# Nanobody variants against ribosomal protein uS9

The target was small ribosomal subunit protein uS9 from Aeropyrum pernix.

Target sequence: MAVERIVISTGKRKRAIARAVIRPGRGRVWINGVPLEIYPIEMARIKMMEPLLIAGEGVRSLVDIRVRVEGGGVMGQADAVRMAIARGLVEFFRCEESDDELCRMMDKISRDLRTAFLEHDRTMLVGDPRRTEPEKYMRYSARRRWQKSYR

Starting nanobody, numbered sequentially along the chain: EVQLVESGGGLVQPGRSLTLSCAASGFTVSNSNMGWYRQAPGKQRELVAAILLDVTTYADSVKGRFTISRDNAKNSIYLQMNSLRPEDTALYYCAKAETMFDSMSSPSSEIYWGQGTQVTVSS

Predicted complex (target, then binder):
Amino acid sequence: MAVERIVISTGKRKRAIARAVIRPGRGRVWINGVPLEIYPIEMARIKMMEPLLIAGEGVRSLVDIRVRVEGGGVMGQADAVRMAIARGLVEFFRCEESDDELCRMMDKISRDLRTAFLEHDRTMLVGDPRRTEPEKYMRYSARRRWQKSYR
Amino acid sequence: EVQLVESGGGLVQPGRSLTLSCAASGFTVSNSNMGWYRQAPGKQRELVAAILLDVTTYADSVKGRFTISRDNAKNSIYLQMNSLRPEDTALYYCAKAETMFDSMSSPSSEIYWGQGTQVTVSS
């Protein structure tokens, strides 16, 4: 039984919250039902396009992305959308369940995307740690190698 | 209709090089999961190399000696085989997974095959 790969990801900036749904496709991207290429406000559009431009046309051509965003202002929403797309692309290609050639190649794509996004702007992938896991994060769990308490 | 036509096989001496070509029709190679398999006498068919977008992977036995590549303009993939050894002797097949999300290594996957091209490495 072939199951369509679907990834749901979130991005947040200030009061803006974005939720992206990524599935196999042909490079189409919608923000609140509007195709990204005609999304109003050029600076917002450019910000939202960053993960797609970094990923390249090859990677983009494999997926369709639909984003719902609400809250905050125009540029806060653009930041939230950018994060949702970047996180979603990394997760879409992540593969750990097998050791076959496809899984190795997809995971390589995922790792390369993650590296490229972090090199461009860490905020494309990093959310607010206090909101994600407040009690665990506040304790600076032992599994974080670079936590200040041990560096 | 998906068609894969291999060429470039032959008889070569150990240590020499050979380039295999696979011309594809009925689909676009640029966004397909494709690769090269080989089957030596008395052995099962094994994946030699695969390519998806700009990412490649190789069987351990050929790493560093073989290189898979793609030419989107010619809708073709290639296998450059250097430092050939007698154990590389096999019938080499071009392969395409039915979808980019199908593994060519899985026995349950739908795979399109070419006719194969013989490579014989002998003194």

Every structure and effect reported here came from computational prediction rather than measurement.

## 1. Ser103Tyr

The first step swapped the binder's Ser103, in CDR3, for tyrosine. The serine had hydrogen-bonded to target Asp100 and Glu101. Model output for Ser103Tyr showed greatly impaired binding, so the starting design remained the current lead. The variant had no reliable placement, perhaps because a bulky ring could not fit where the small hydroxyl had sat.

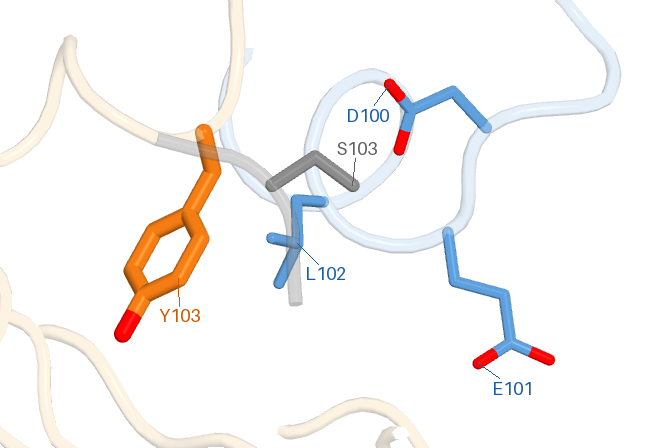
Ser103Tyr, with the old side chain gray, the new one orange, and target Asp100, Glu101 and Leu102 blue. In every panel, a dashed line is a polar contact in that particular model; only those that persist from model to model count as bonds in the text.

## 2. Thr57Asp and Met100Val

Binder Thr57, in CDR2, had rested against target Glu101 and Met105 and hydrogen-bonded to Arg104, while Met100 in CDR3 had touched target Leu62. On a quick computational pass, the two swaps seemed binding-neutral, and neither was kept. Asp57 formed a salt bridge with Arg104 and Val100 still reached Leu62, but binder Asn33 and Ser103 lost hydrogen bonds to Glu101. Gains and losses may have cancelled.

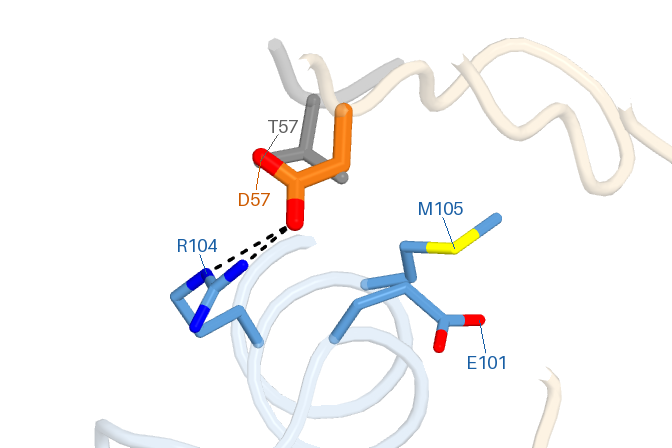
Thr57Asp beside target Glu101, Arg104 and Met105.

## 3. Phe101Trp

Phe101 in CDR3 had nestled against the hydrophobic target residues Pro24, Phe92 and Met106. The predicted outcome of Phe101Trp for engagement of the target was a large loss, and the current lead stood. No trustworthy pose emerged; the larger indole was probably too much for the space.

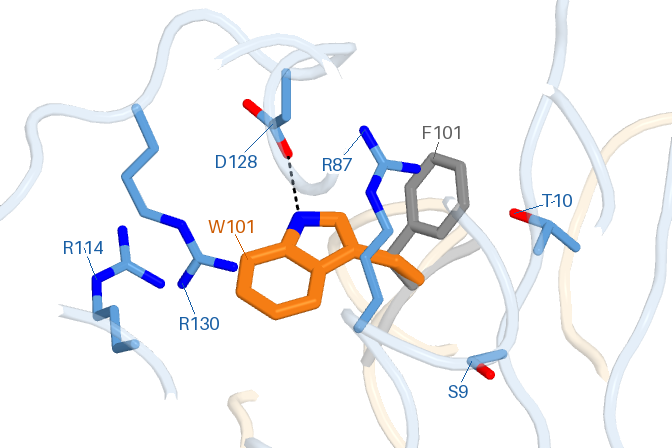
Phe101Trp, with the earlier binder overlaid on the new pose, near target Arg87, Arg114, Asp128 and Arg130.

## 4. Val55Trp

Val55 in CDR2 had lain against the target helix bearing Met105, Lys108 and Ile109. Val55Trp was expected to lower affinity and was dropped. Tryptophan kept those contacts, reached target Val59 and hydrogen-bonded to target Asp112. The added contacts did not explain the loss, though the bulk may have hindered close seating of the loop.

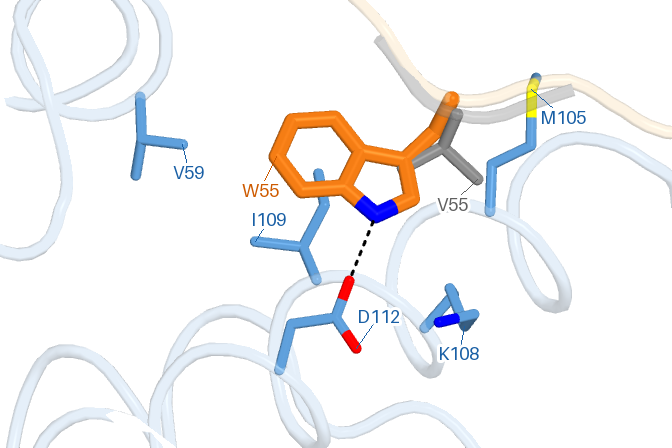
Val55Trp among target Val59, Met105, Lys108, Ile109 and Asp112.

## 5. Thr57Lys and Ser103Arg

This step placed positive charges at binder Thr57, which had bonded to target Arg104, and binder Ser103, which had bonded to target Asp100 and Glu101. Model output showed severely impaired binding, and both swaps were discarded. No dependable pose was found. Lysine may have been repelled by Arg104, or arginine may have been too large, but the two could not be separated.

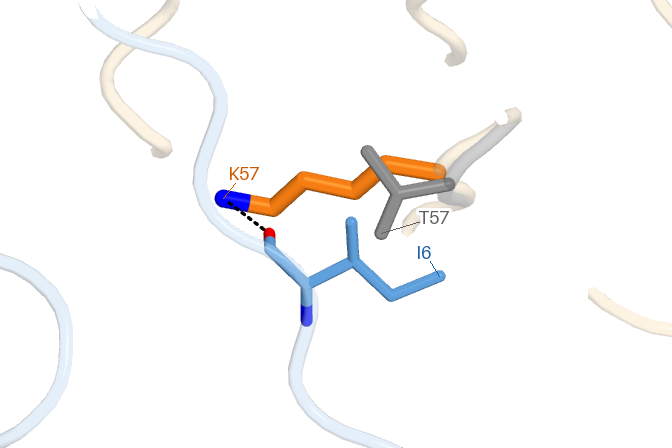
Thr57Lys, with the earlier binder overlaid on the new pose, near target Ile6.

## 6. Thr57Asp

Here the only swap was at binder Thr57, the hydrogen-bond partner of target Arg104. In a quick modelling pass, Thr57Asp seemed to help binding, and the variant became the current lead. Aspartate stayed against target Glu101 and Met105 and made a salt bridge with Arg104. That charge pairing likely outweighed a lost contact between binder Ala50 and Glu101.

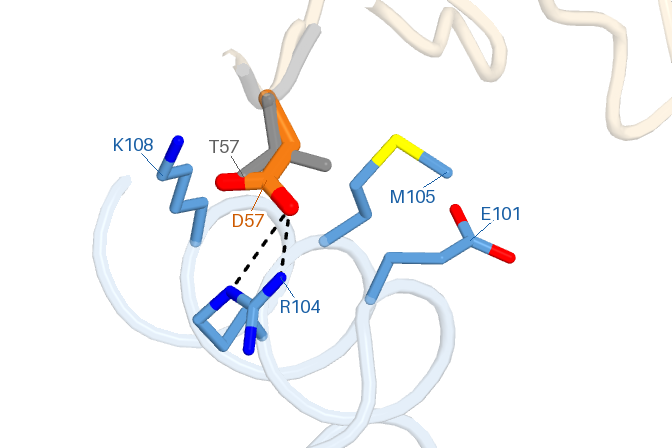
Thr57Asp with target Glu101, Arg104, Met105 and Lys108.

## 7. Val55Ala and Ser108Asp

Binder Val55 had touched target Met105, Lys108 and Ile109, whereas Ser108 in CDR3 had no consistent partner. The computed outcome for engagement was essentially no change, and the pair was left behind. Ala55 retained the valine's contacts, Asp108 met target Met1, and binder Ala50 and Phe101 picked up target Glu101 and Trp146, respectively. These additions apparently brought no net benefit.

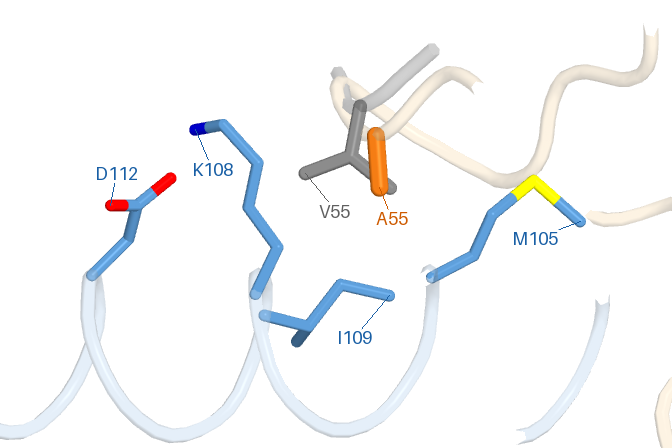
Val55Ala beside target Met105, Lys108, Ile109 and Asp112.

## 8. Val55Ala

This step only shortened binder Val55, which had faced target Met105, Lys108 and Ile109. Val55Ala was expected to raise affinity, and it joined Thr57Asp in the current lead. Its partners were unchanged, so the contacts offered no explanation. Together with the tryptophan result, this suggested that a small side chain sat more comfortably against the helix. It also implied that Ser108Asp had offset the gain in step 7.

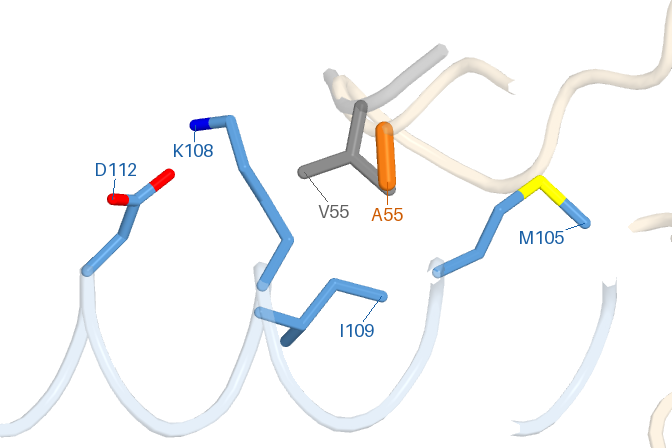
Val55Ala facing target Met105, Lys108, Ile109 and Asp112.

## 9. Met100Val and Ser108Asp

Both swaps fell in CDR3, where Met100 had leaned on target Leu62 and Ser108 had made no lasting contact. Modelled binding was sharply impaired, so the current lead was retained. The variant could not be placed with confidence. The swaps may together have disturbed the loop's shape, but neither could be blamed alone.

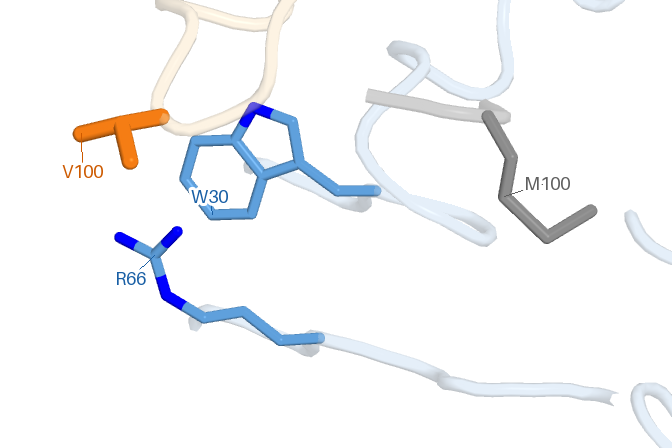
Met100Val, with the earlier binder overlaid on the new pose, near target Trp30 and Arg66.

## 10. Ile111Leu

Ile111 in CDR3 had no regular contact with the target. A quick prediction made Ile111Leu look binding-neutral, and it was not carried forward. Leucine likewise found no partner. Among small shifts elsewhere, binder Asn33 gained a hydrogen bond to target Glu101 while binder Asn31 lost one to target Ser61. A conservative swap outside the interface probably mattered little.

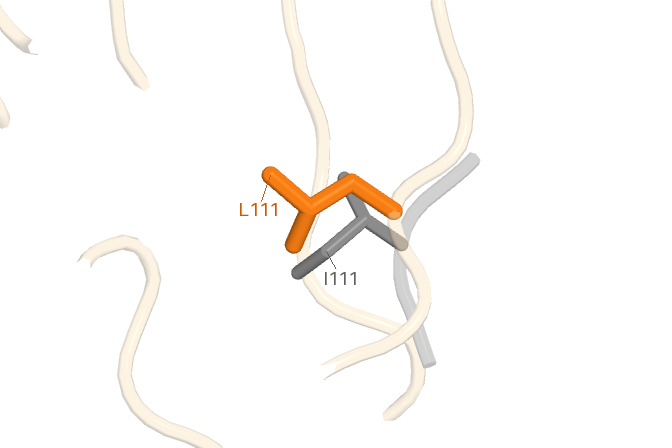
Ile111Leu, with no target residue near enough to draw.

## 11. Thr99Asn and Met100Val

Of these CDR3 neighbours, Thr99 had lacked a stable target contact and Met100 had touched target Leu62. The predicted outcome for engagement was an improvement, and both swaps entered the current lead. Val100 kept Leu62, Asn99 remained without a partner, and binder Ser103 settled against target Asp100. Since Met100Val had brought no gain in its earlier pairings, the two may have shaped the loop jointly, though neither was tested alone.

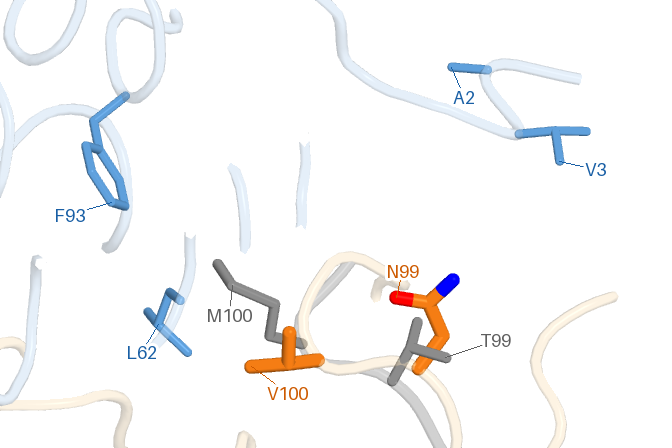
Thr99Asn and Met100Val near target Ala2, Val3, Leu62 and Phe93.

## 12. Phe101Val

Binder Phe101 had by now been in contact with target Pro24, Leu62, Phe92 and Met106. Phe101Val was expected to lower affinity greatly and was rejected. Valine kept only Phe92 from that group and touched target Trp146, while binder Ala55 lost target Ile109. With both a larger and a smaller replacement faring badly, phenylalanine appeared to match the size of this patch.

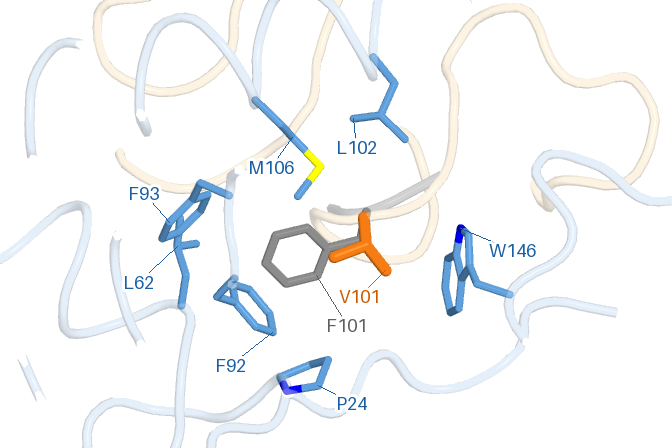
Phe101Val among target Pro24, Leu62, Phe92, Met106 and Trp146.

## 13. Asn31Thr and Ser108Asp

Asn31 in CDR1 had hydrogen-bonded to target Ser61 and rested on Leu62; binder Ser108 had no steady partner. Model output showed roughly unaltered binding, and the current lead stayed. Thr31 only grazed target Gly58, Ser61 and Leu62, and Asp108 made no persistent contact. The asparagine's hydrogen bond therefore seemed dispensable, at least in this pairing.

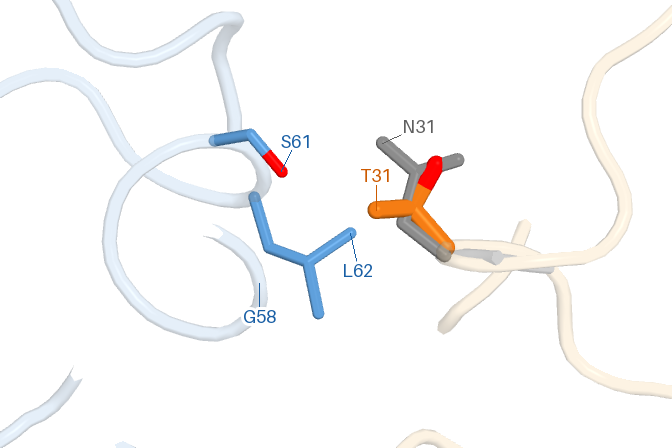
Asn31Thr beside target Gly58, Ser61 and Leu62.

## 14. Ser103His

In the current lead, binder Ser103 had sat against target Asp100 and hydrogen-bonded to Glu101. On a quick computational pass, Ser103His seemed to hurt binding, and it was set aside. Histidine bonded to Asp100 instead and touched target Leu102, while binder Asn31 lost target Leu62. As with tyrosine, a ring may have crowded this site.

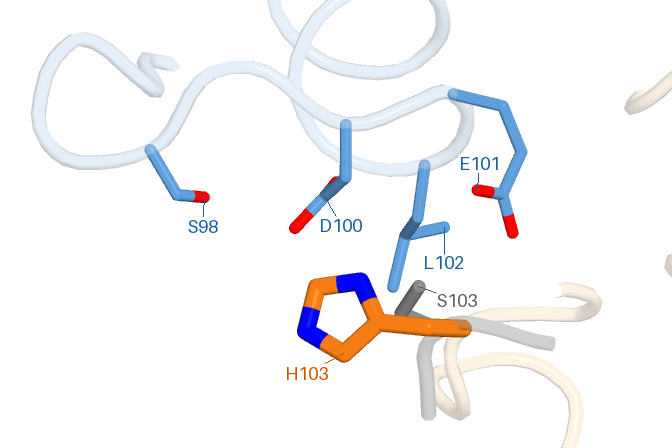
Ser103His with target Ser98, Asp100, Glu101 and Leu102.

## 15. Ala50Met and Ser103Asn

Ala50 in CDR2 had touched target Met105, and binder Ser103 had engaged target Asp100 and Glu101. The modelled outcome for engagement was no appreciable change, and neither swap was adopted. Met50 added contact with Glu101, while Asn103 moved its hydrogen bond to Asp100 and reached target Leu102. The backbone bond to Glu101 passed from binder Met104 to Ser105. Both swaps may have been tolerated, or one may have compensated for the other.

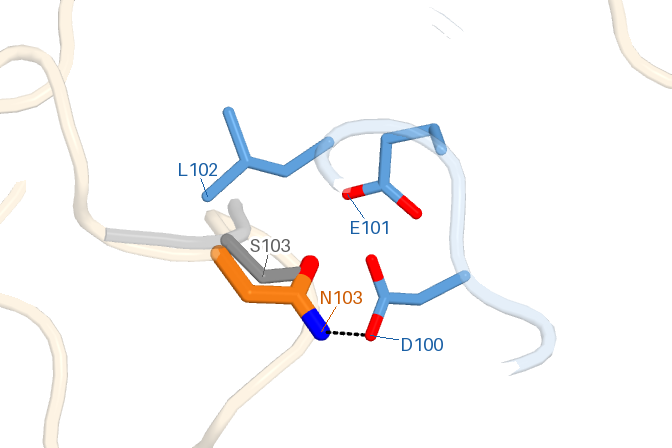
Ser103Asn beside target Asp100, Glu101 and Leu102.

## The final design and the target's preferences

The best design overall came from step 11 and carried Val55Ala, Thr57Asp, Thr99Asn and Met100Val. Its predicted binding was far better than that of the start, and its interface was modelled with confidence.

Final sequence: EVQLVESGGGLVQPGRSLTLSCAASGFTVSNSNMGWYRQAPGKQRELVAAILLDATDYADSVKGRFTISRDNAKNSIYLQMNSLRPEDTALYYCAKAENVFDSMSSPSSEIYWGQGTQVTVSS

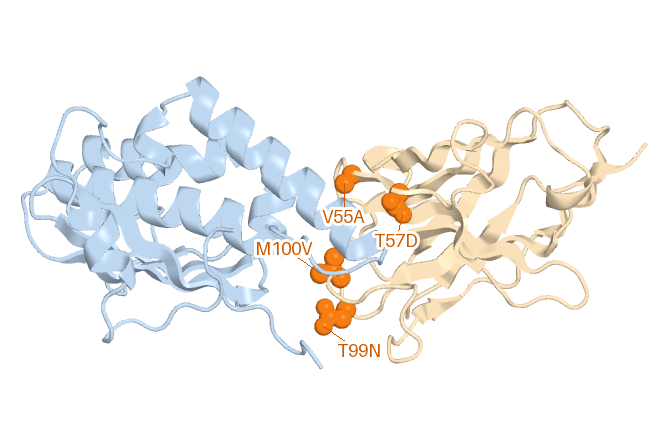
The final complex, with the target pale blue, the binder pale orange and the side chains that differ from the start as orange spheres.

The predictions favored a hydrophobic core built around binder Phe101, set against target Pro24, Leu62, Phe92 and Met106. Binder Leu52 and Leu53 extended that surface over the target helices, although neither was varied. Binder Val100 covered Leu62 and was favored only alongside Asn99.

In CDR2, the predictions preferred a small alanine at position 55, against target Met105, Lys108 and Ile109, and an acidic aspartate at 57 to pair with target Arg104. In CDR3, they favored a compact polar residue at 103. Serine there joined binder Ser105 and the Met104 backbone in hydrogen-bonding to target Glu101, and asparagine was tolerated alongside Ala50Met.

The binder swaps that the predictions disfavored were tryptophan at 55, tryptophan or valine at 101, tyrosine or histidine at 103, and positive charges at 57 and 103 together. Ser108Asp was never tested alone, but no variant carrying it improved predicted binding.